Interviewer: The target is a MarR family protein from Hyphomicrobiales: MRLLHFMLKTDAWRDLSANARAGYIEIASRYSGRNNGSISYSVREMAEALHVSKQTAMRLLAELQEHGFIVQTKKGAFSVKTERHASEWRLTEYPCDKTGALASKDFTRW

The starting nanobody, numbered sequentially rather than by an antibody scheme, is: EVQLVESGGGLVQAGGSLGLSCSASGLDSPYYRFGWYRQAPGKQREFVARIGRRGNASYADTVKGRFTISRDNAKNTVYLQMNSLKPEDTAVYYCSSKRLFRDPYWGQGTLVTVSS

Predicted complex (target, then binder):
């Protein structure tokens, strides 16, 4: 996993909570170089990884979106317990592998 | 509806100090960032300072080291402490609040006049 040095120096990154930074690292650790825009990460997985409540994990995901680091590309769903789908994400620091779009780097406009 | 009310403007001698405040009400999200902008007569509105929810601040080069932005999230109030004021700092100062990809809200402005 790589983190762009330029990203870490932005006002947006510096305004993230410590847990939100850890949450970004959790999601970014799943980036394969070919799956941006389809990175699966659920609220439950974040709560478990960071040892926080699901409510806190939801707040951390919202924080990352509002600071321009991630975009939800597929909404997670519950229809029955056997048909759960995790949300899917795009990291704005990289091009989207799903659509071919250039890196939006929304955090630079924060 | 978001409303921003600035206060603290006035007349001050060059080299002096002045504190501005901006009270926000009607915020529909915790994710607003706040800023101060200023507009001198006949000039475009220019950025002065901004501050994120967690207190990370940025400044225009022309005010670095002289101005300090801060916020009190419990009171929904943002402050601008202006020190070492110069006649070039004379302007109407506007508070703003903004979310990513949303148009900003603006206050009515408060006039700061710095006499030589």
């Amino acid at each position: 996993m790589r983190l762009l040095h330029f990203m870490l120096k932005t006002d947006a990154w510096r305004d993230l909570s410590a847990n939100a930074r850890a949450g970004y690292i959790e999601i970014a650790s799943r980036y394969s170089g070919r799956n941006n825009g389809s990175i699966s990460y659920s609220v439950r997985e974040m709560a478990e990884a960071l040892h926080v409540s699901k409510q806190t994990a939801m707040r951390l995901l919202a924080e990352l979106q509002e600071h321009g680091f991630i975009v939800q590309t597929k909404k997670g769903a519950f229809s029955v317990k056997t048909e759960r789908h995790a949300s899917e994400w795009r990291l704005t620091e990289y091009p989207c592998d799903k659509t071919g779009a250039l890196a939006s780097k929304d955090f630079t406009r924060w | 509806e978001v409303q921003l009310v600035e206060s603290g403007g006035g007349l001050v001698q060059a080299g002096g100090s002045l504190g501005l405040s901006c009270s926000a009400s009607g915020l529909d999200s915790p994710y607003y960032r706040f800023g101060w902008y200023r507009q001198a007569p006949g000039k475009q509105r220019e950025f002065v300072a901004r501050i994120g929810r967690r207190g990370n601040a940025s400044y225009a080069d022309t005010v670095k080291g002289r101005f300090t932005i801060s916020r009190d999230n419990a009171k929904n109030t943002v402050y601008l402490q202006m020190n070492s004021l110069k006649p070039e700092d004379t302007a109407v100062y506007y508070c703003s609040s903004k979310r990513l990809f949303r148009d900003p809200y603006w206050g009515q402005g408060t006039l700061v006049t710095v006499s030589s």

Designer: All structures and binding effects here are computed rather than measured, so read them as predictions.

Interviewer: The first trial is S58L, in CDR2, where the binder's Ser58 hydrogen-bonds to target Asp11. Is the binder predicted to become less sticky?

Designer: No, about equally sticky. Leucine only grazes Asp11, which suggests the serine's bond is dispensable. The starting sequence remains the working design.

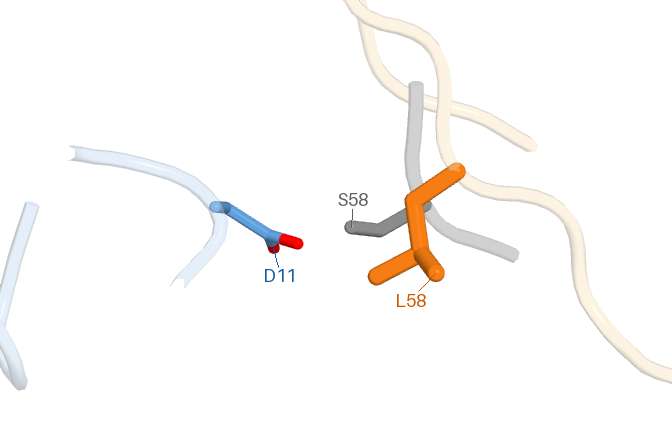
S58L beside target Asp11, with the old side chain gray, the new one orange and target residues blue. Only one of the repeated predictions is pictured each time, with dashes for its possible hydrogen bonds; the text follows the consensus of the predictions, so the two can differ.

Interviewer: Next is R53L+N56Y, also in CDR2. Both old residues bond through their backbones to target Asp15, and Asn56 also bonds to the target's Asp11 backbone and rests against Arg14 and Asp15. Is the predicted effect on affinity enhancing, neutral or detrimental?

Designer: Enhancing, so both mutations carry forward. The backbone bonds to Asp15 persist, Leu53 meets target His67, and Tyr56 lies against target Asp11, Arg14 and Asp15, hydrogen-bonding to Arg14. The added packing may outweigh contacts lost elsewhere, though neither mutation can be credited alone.

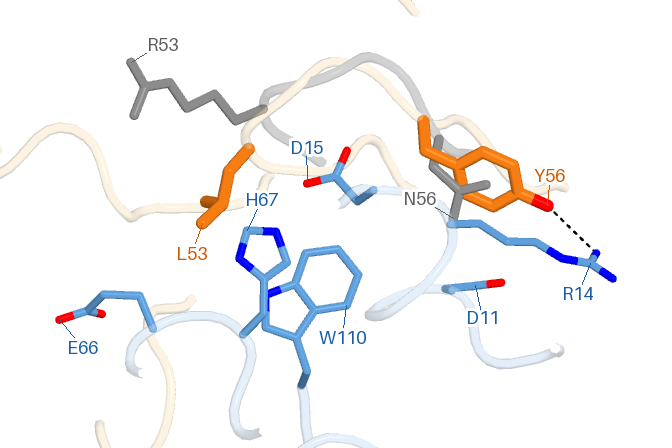
R53L+N56Y with target Asp11, Arg14, Asp15, Glu66, His67 and Trp110.

Interviewer: R54G+Y56I replaces that tyrosine and the binder's Arg54, which touches target Asp15 and forms a salt bridge with Glu63. True or false: predicted binding is weaker than the working design's.

Designer: False; it is roughly equal, and the pair is not kept. Ile56 covers the same target residues without the Arg14 bond. Binder Arg50 and position 54 lose their salt bridges, but new packing by binder Tyr31 and Leu100 may compensate.

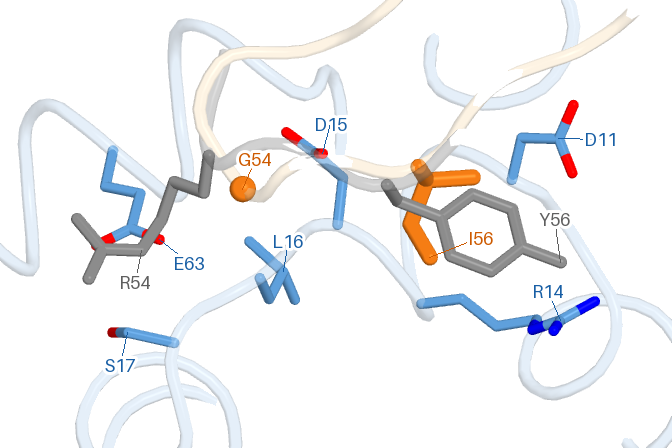
R54G+Y56I with target Asp11, Arg14, Asp15, Leu16, Ser17 and Glu63.

Interviewer: K98D reverses the charge of a CDR3 lysine that only brushes target Arg109. Briefly, how does it change modelled binding?

Designer: It leaves binding about as is, so Lys98 stays. Aspartate could in principle pair with Arg109, but it finds no lasting contact, suggesting a peripheral position.

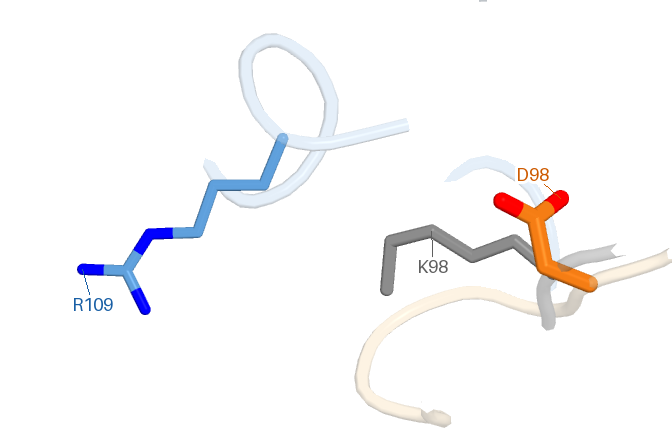
K98D with target Arg109.

Interviewer: R54V+G55T alters neighbouring CDR2 residues whose backbones bond to target Asp15, including the arginine paired with target Glu63. Is the binder expected to be less sticky?

Designer: No, about equally sticky, and neither is adopted. Both backbone bonds survive, and Val54 still leans on Asp15. Main-chain bonding needs no particular side chain, which may explain the tolerance.

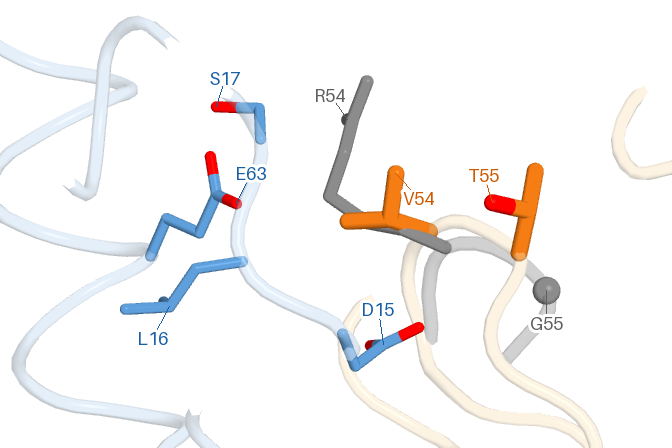
R54V+G55T with target Asp15, Leu16, Ser17 and Glu63.

Interviewer: Y56L+L100I changes the tyrosine bonded to target Arg14 and a CDR3 leucine that skims the target around Glu66, Asp106 and Trp110. How would you classify the predicted effect?

Designer: Detrimental, so the pair is dropped. Leu56 keeps the packing but lacks the Arg14 bond, while Ile100 settles against target Glu66 and Asp106. The Ile56 variant lost that bond without a net penalty, so the contacts don't clearly explain this decline.

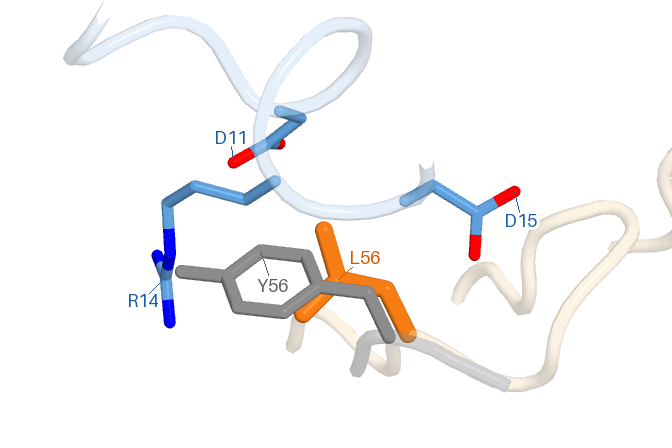
Y56L with target Asp11, Arg14 and Asp15.

Interviewer: In R33L+G52R, CDR1's Arg33 lies against target Trp110 and bonds to its backbone, while CDR2's Gly52 hardly reaches target Asp15 and Trp110. True or false: the variant is predicted to bind less tightly.

Designer: True, far less tightly, and it is discarded. No reliable binding arrangement emerges, so there are no new contacts to read. Arginine may not fit where glycine sat, but this pair cannot establish that.

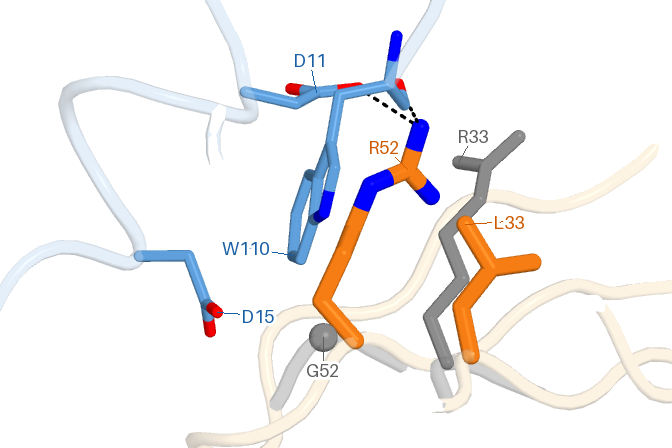
R33L+G52R with target Asp11, Asp15 and Trp110.

Interviewer: Y31R+R54P replaces CDR1's Tyr31, which rests on target Glu66, and binder Arg54, which holds target Asp15 and Glu63. What happens to predicted binding?

Designer: It erodes severely, and neither mutation is kept. The binder cannot be placed with confidence. Proline restricts the backbone and lacks an amide hydrogen, so it might disrupt the Asp15 bond that glycine and valine preserved. Arg31 could also be responsible.

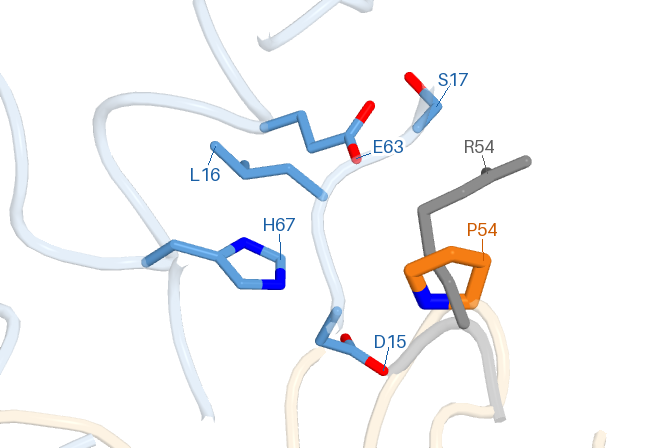
R54P with target Asp15, Leu16, Ser17, Glu63 and His67.

Interviewer: G52K+R54K puts lysines in place of that same arginine and the glycine near target Asp15 and Trp110. Does the modelled binder become less sticky?

Designer: Yes, far less, so the working design stands. Again there is no trustworthy complex. Since position 54 has accepted less conservative changes, crowding at 52 seems the likelier cause.

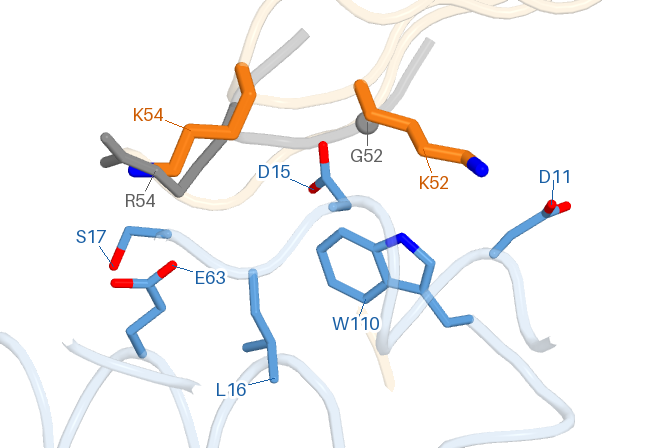
G52K+R54K with target Asp11, Asp15, Leu16, Ser17, Glu63 and Trp110.

Interviewer: G55A adds a methyl group to the binder's Gly55, whose backbone bonds to target Asp15. Is that enhancing, neutral or detrimental?

Designer: Neutral in the prediction, so glycine stays. Alanine makes the same bond, and its methyl apparently adds nothing useful.

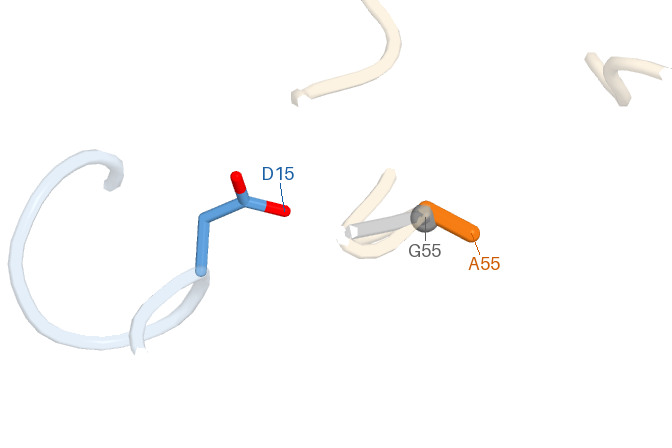
G55A with target Asp15.

Interviewer: R33V+S58K changes binder Arg33, which touches and bonds to target Trp110, and binder Ser58, bonded to target Asp11. True or false: computed binding weakens.

Designer: False; it tightens, and both join the working design. Lys58 forms a salt bridge with Asp11. Val33 still contacts Trp110, while binder Arg50 takes over the bond to its backbone, and binder Tyr31 regains target Ala62 and Glu63. Charge pairing may offer what serine and leucine could not at 58, but the mutations' contributions aren't separated.

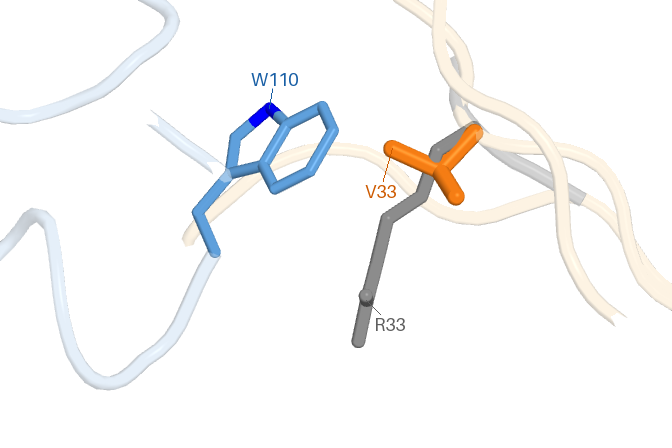
R33V with target Trp110.

Interviewer: Now R54N. Binder Arg54 keeps its backbone bond to target Asp15 and currently lies along Asp15, Leu16 and Ser17, close to the target's Arg59. How does the mutation change binding?

Designer: It boosts predicted binding and carries forward. Asn54 retains the backbone bond and adds hydrogen bonds to the target's Asp15 backbone and Glu63, while binder Leu53 recovers its contact with target His67. Relieving repulsion from Arg59 may help. However, the earlier glycine and valine variants also removed the charge without a gain, so the new bonds probably matter.

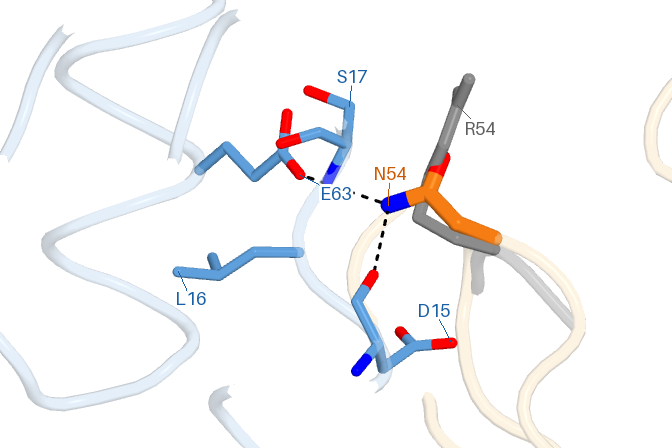
R54N with target Asp15, Leu16, Ser17 and Glu63.

Interviewer: Y56T replaces the binder's ring lying across target Asp11, Arg14 and Asp15. Is the binder predicted to be less sticky?

Designer: Yes, less sticky, so tyrosine stays. Thr56 hydrogen-bonds to Asp15 and to the backbones of Arg14 and Asp15, but no longer packs against Asp11 or Arg14. Binder Asn54 also loses target Ser17. Covering this surface seems worth more than extra polar bonds, consistent with isoleucine being tolerated, though coverage did not rescue the pair containing leucine.

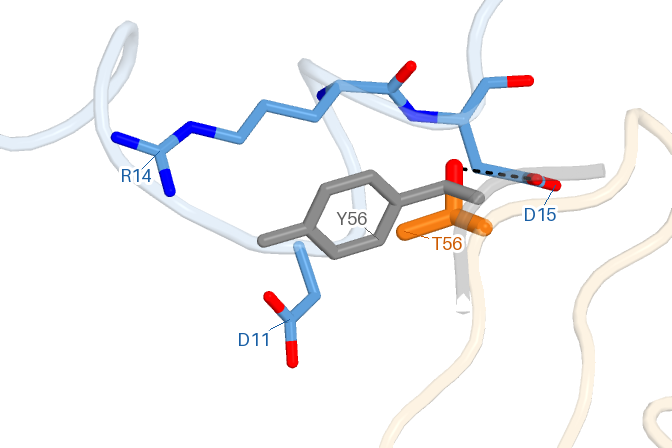
Y56T with target Asp11, Arg14 and Asp15.

Interviewer: In R50N+L53R, CDR2's Arg50 forms a salt bridge with target Asp11 and both touches and bonds to Trp110, while binder Leu53 rests on target His67. How do you classify the effect on affinity?

Designer: Detrimental, as modelled, and neither is retained. Asn50 has no stable partner, and Arg53 keeps the backbone bond to target Asp15 but loses His67. Short, neutral asparagine probably cannot span Asp11 and Trp110, though either mutation could contribute.

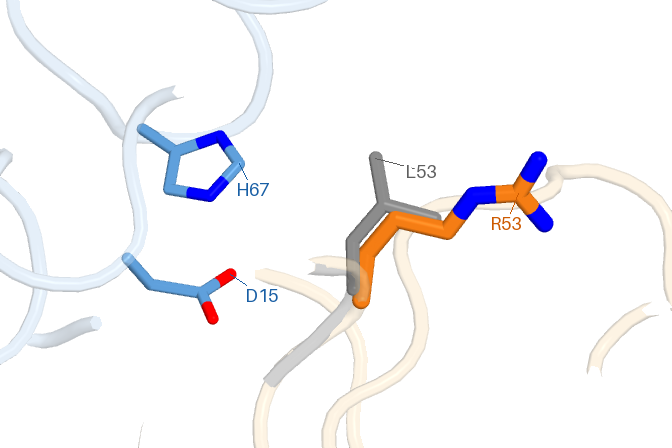
L53R with target Asp15 and His67.

Interviewer: V33F+R99L changes the binder's valine against target Trp110 and the CDR3 arginine salt-bridged to target Glu66. True or false: it is expected to bind less tightly.

Designer: True, by a large margin, so it is set aside. Phe33 still meets Trp110, but Leu99 scarcely reaches Glu66, and binder Phe101 loses target Arg109. The missing salt bridge is a plausible cause, although the bulkier ring at 33 may also disturb the fit.

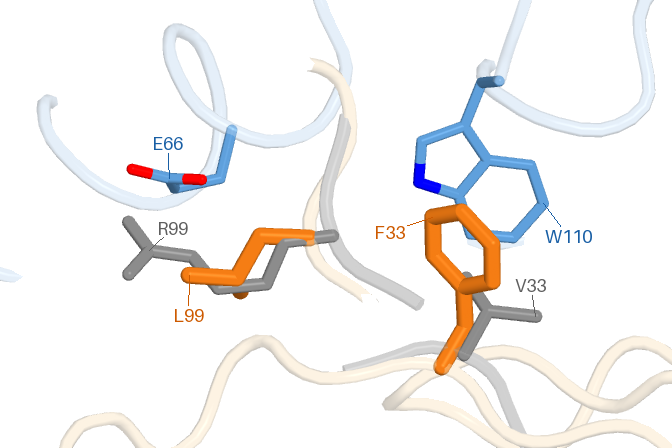
V33F+R99L with target Glu66 and Trp110.

Interviewer: G55N gives a polar side chain to the binder glycine bonded to target Asp15. What does it do?

Designer: It leaves predicted binding essentially unchanged and is not adopted. Like alanine and threonine, asparagine makes just the backbone bond, so the side chain appears to matter little.

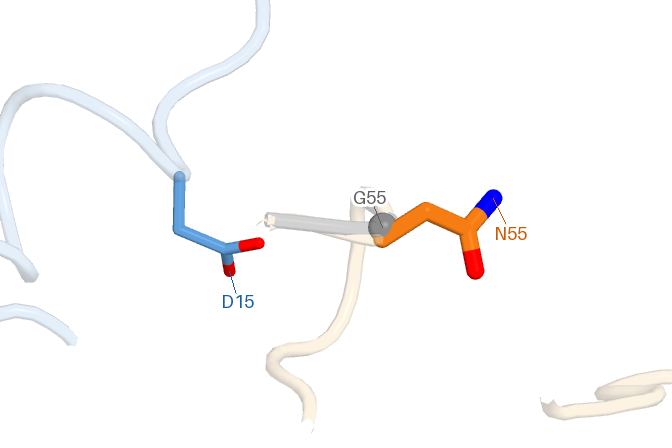
G55N with target Asp15.

Interviewer: G52K+N54R changes the binder glycine bordering target Asp15 and Trp110, and the asparagine bonded to target Asp15 and Glu63. Does the binder become less sticky?

Designer: Yes, far less in the prediction, and the pair is rejected. No dependable complex forms in the model. Arg54 was compatible with earlier complexes, while every variant with a long, positive residue at 52 fares this badly, so I suspect Lys52 does most of the damage.

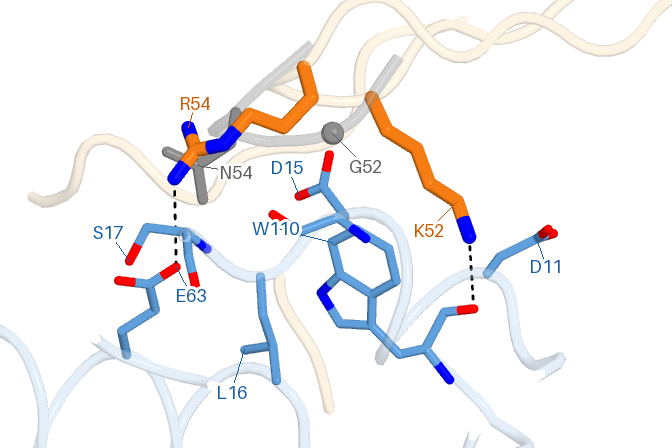
G52K+N54R with target Asp11, Asp15, Leu16, Ser17, Glu63 and Trp110.

Interviewer: Which design is best overall?

Designer: R33V+R53L+R54N+N56Y+S58K, which has a confidently modelled interface and is predicted to bind far better than the start. Its sequence is: EVQLVESGGGLVQAGGSLGLSCSASGLDSPYYVFGWYRQAPGKQREFVARIGLNGYAKYADTVKGRFTISRDNAKNTVYLQMNSLKPEDTAVYYCSSKRLFRDPYWGQGTLVTVSS

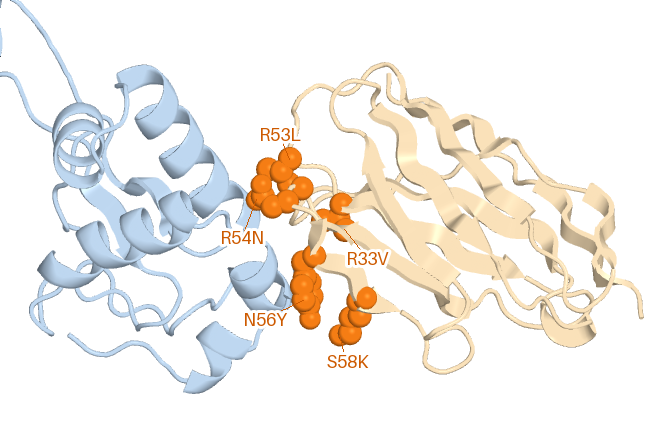
The whole final complex, with the target pale blue, the binder pale orange and side chains that differ from the start as orange spheres.

Interviewer: What does this target want from a binder?

Designer: The predictions favor a CDR2 backbone that bonds to target Asp15 from positions 53 to 56. Along it, they prefer nonpolar Leu53 against target His67, neutral, hydrogen-bonding Asn54 by target Glu63, and a broad side chain such as tyrosine at 56. Position 55 is permissive.

They also favor positive binder residues facing the target's acidic ones: Arg50 and Lys58 at Asp11, and Arg99 at Glu66. The binder's compact Val33 meets target Trp110, its Tyr31 covers the helix bearing target Glu63, and its hydrophobic Leu100 and Phe101 lie around target Arg109.

They argue against shrinking position 56 to threonine. They also disfavor long, positive side chains at 52, proline at 54, and removing Arg50 or Arg99, though those warnings rest on paired mutations.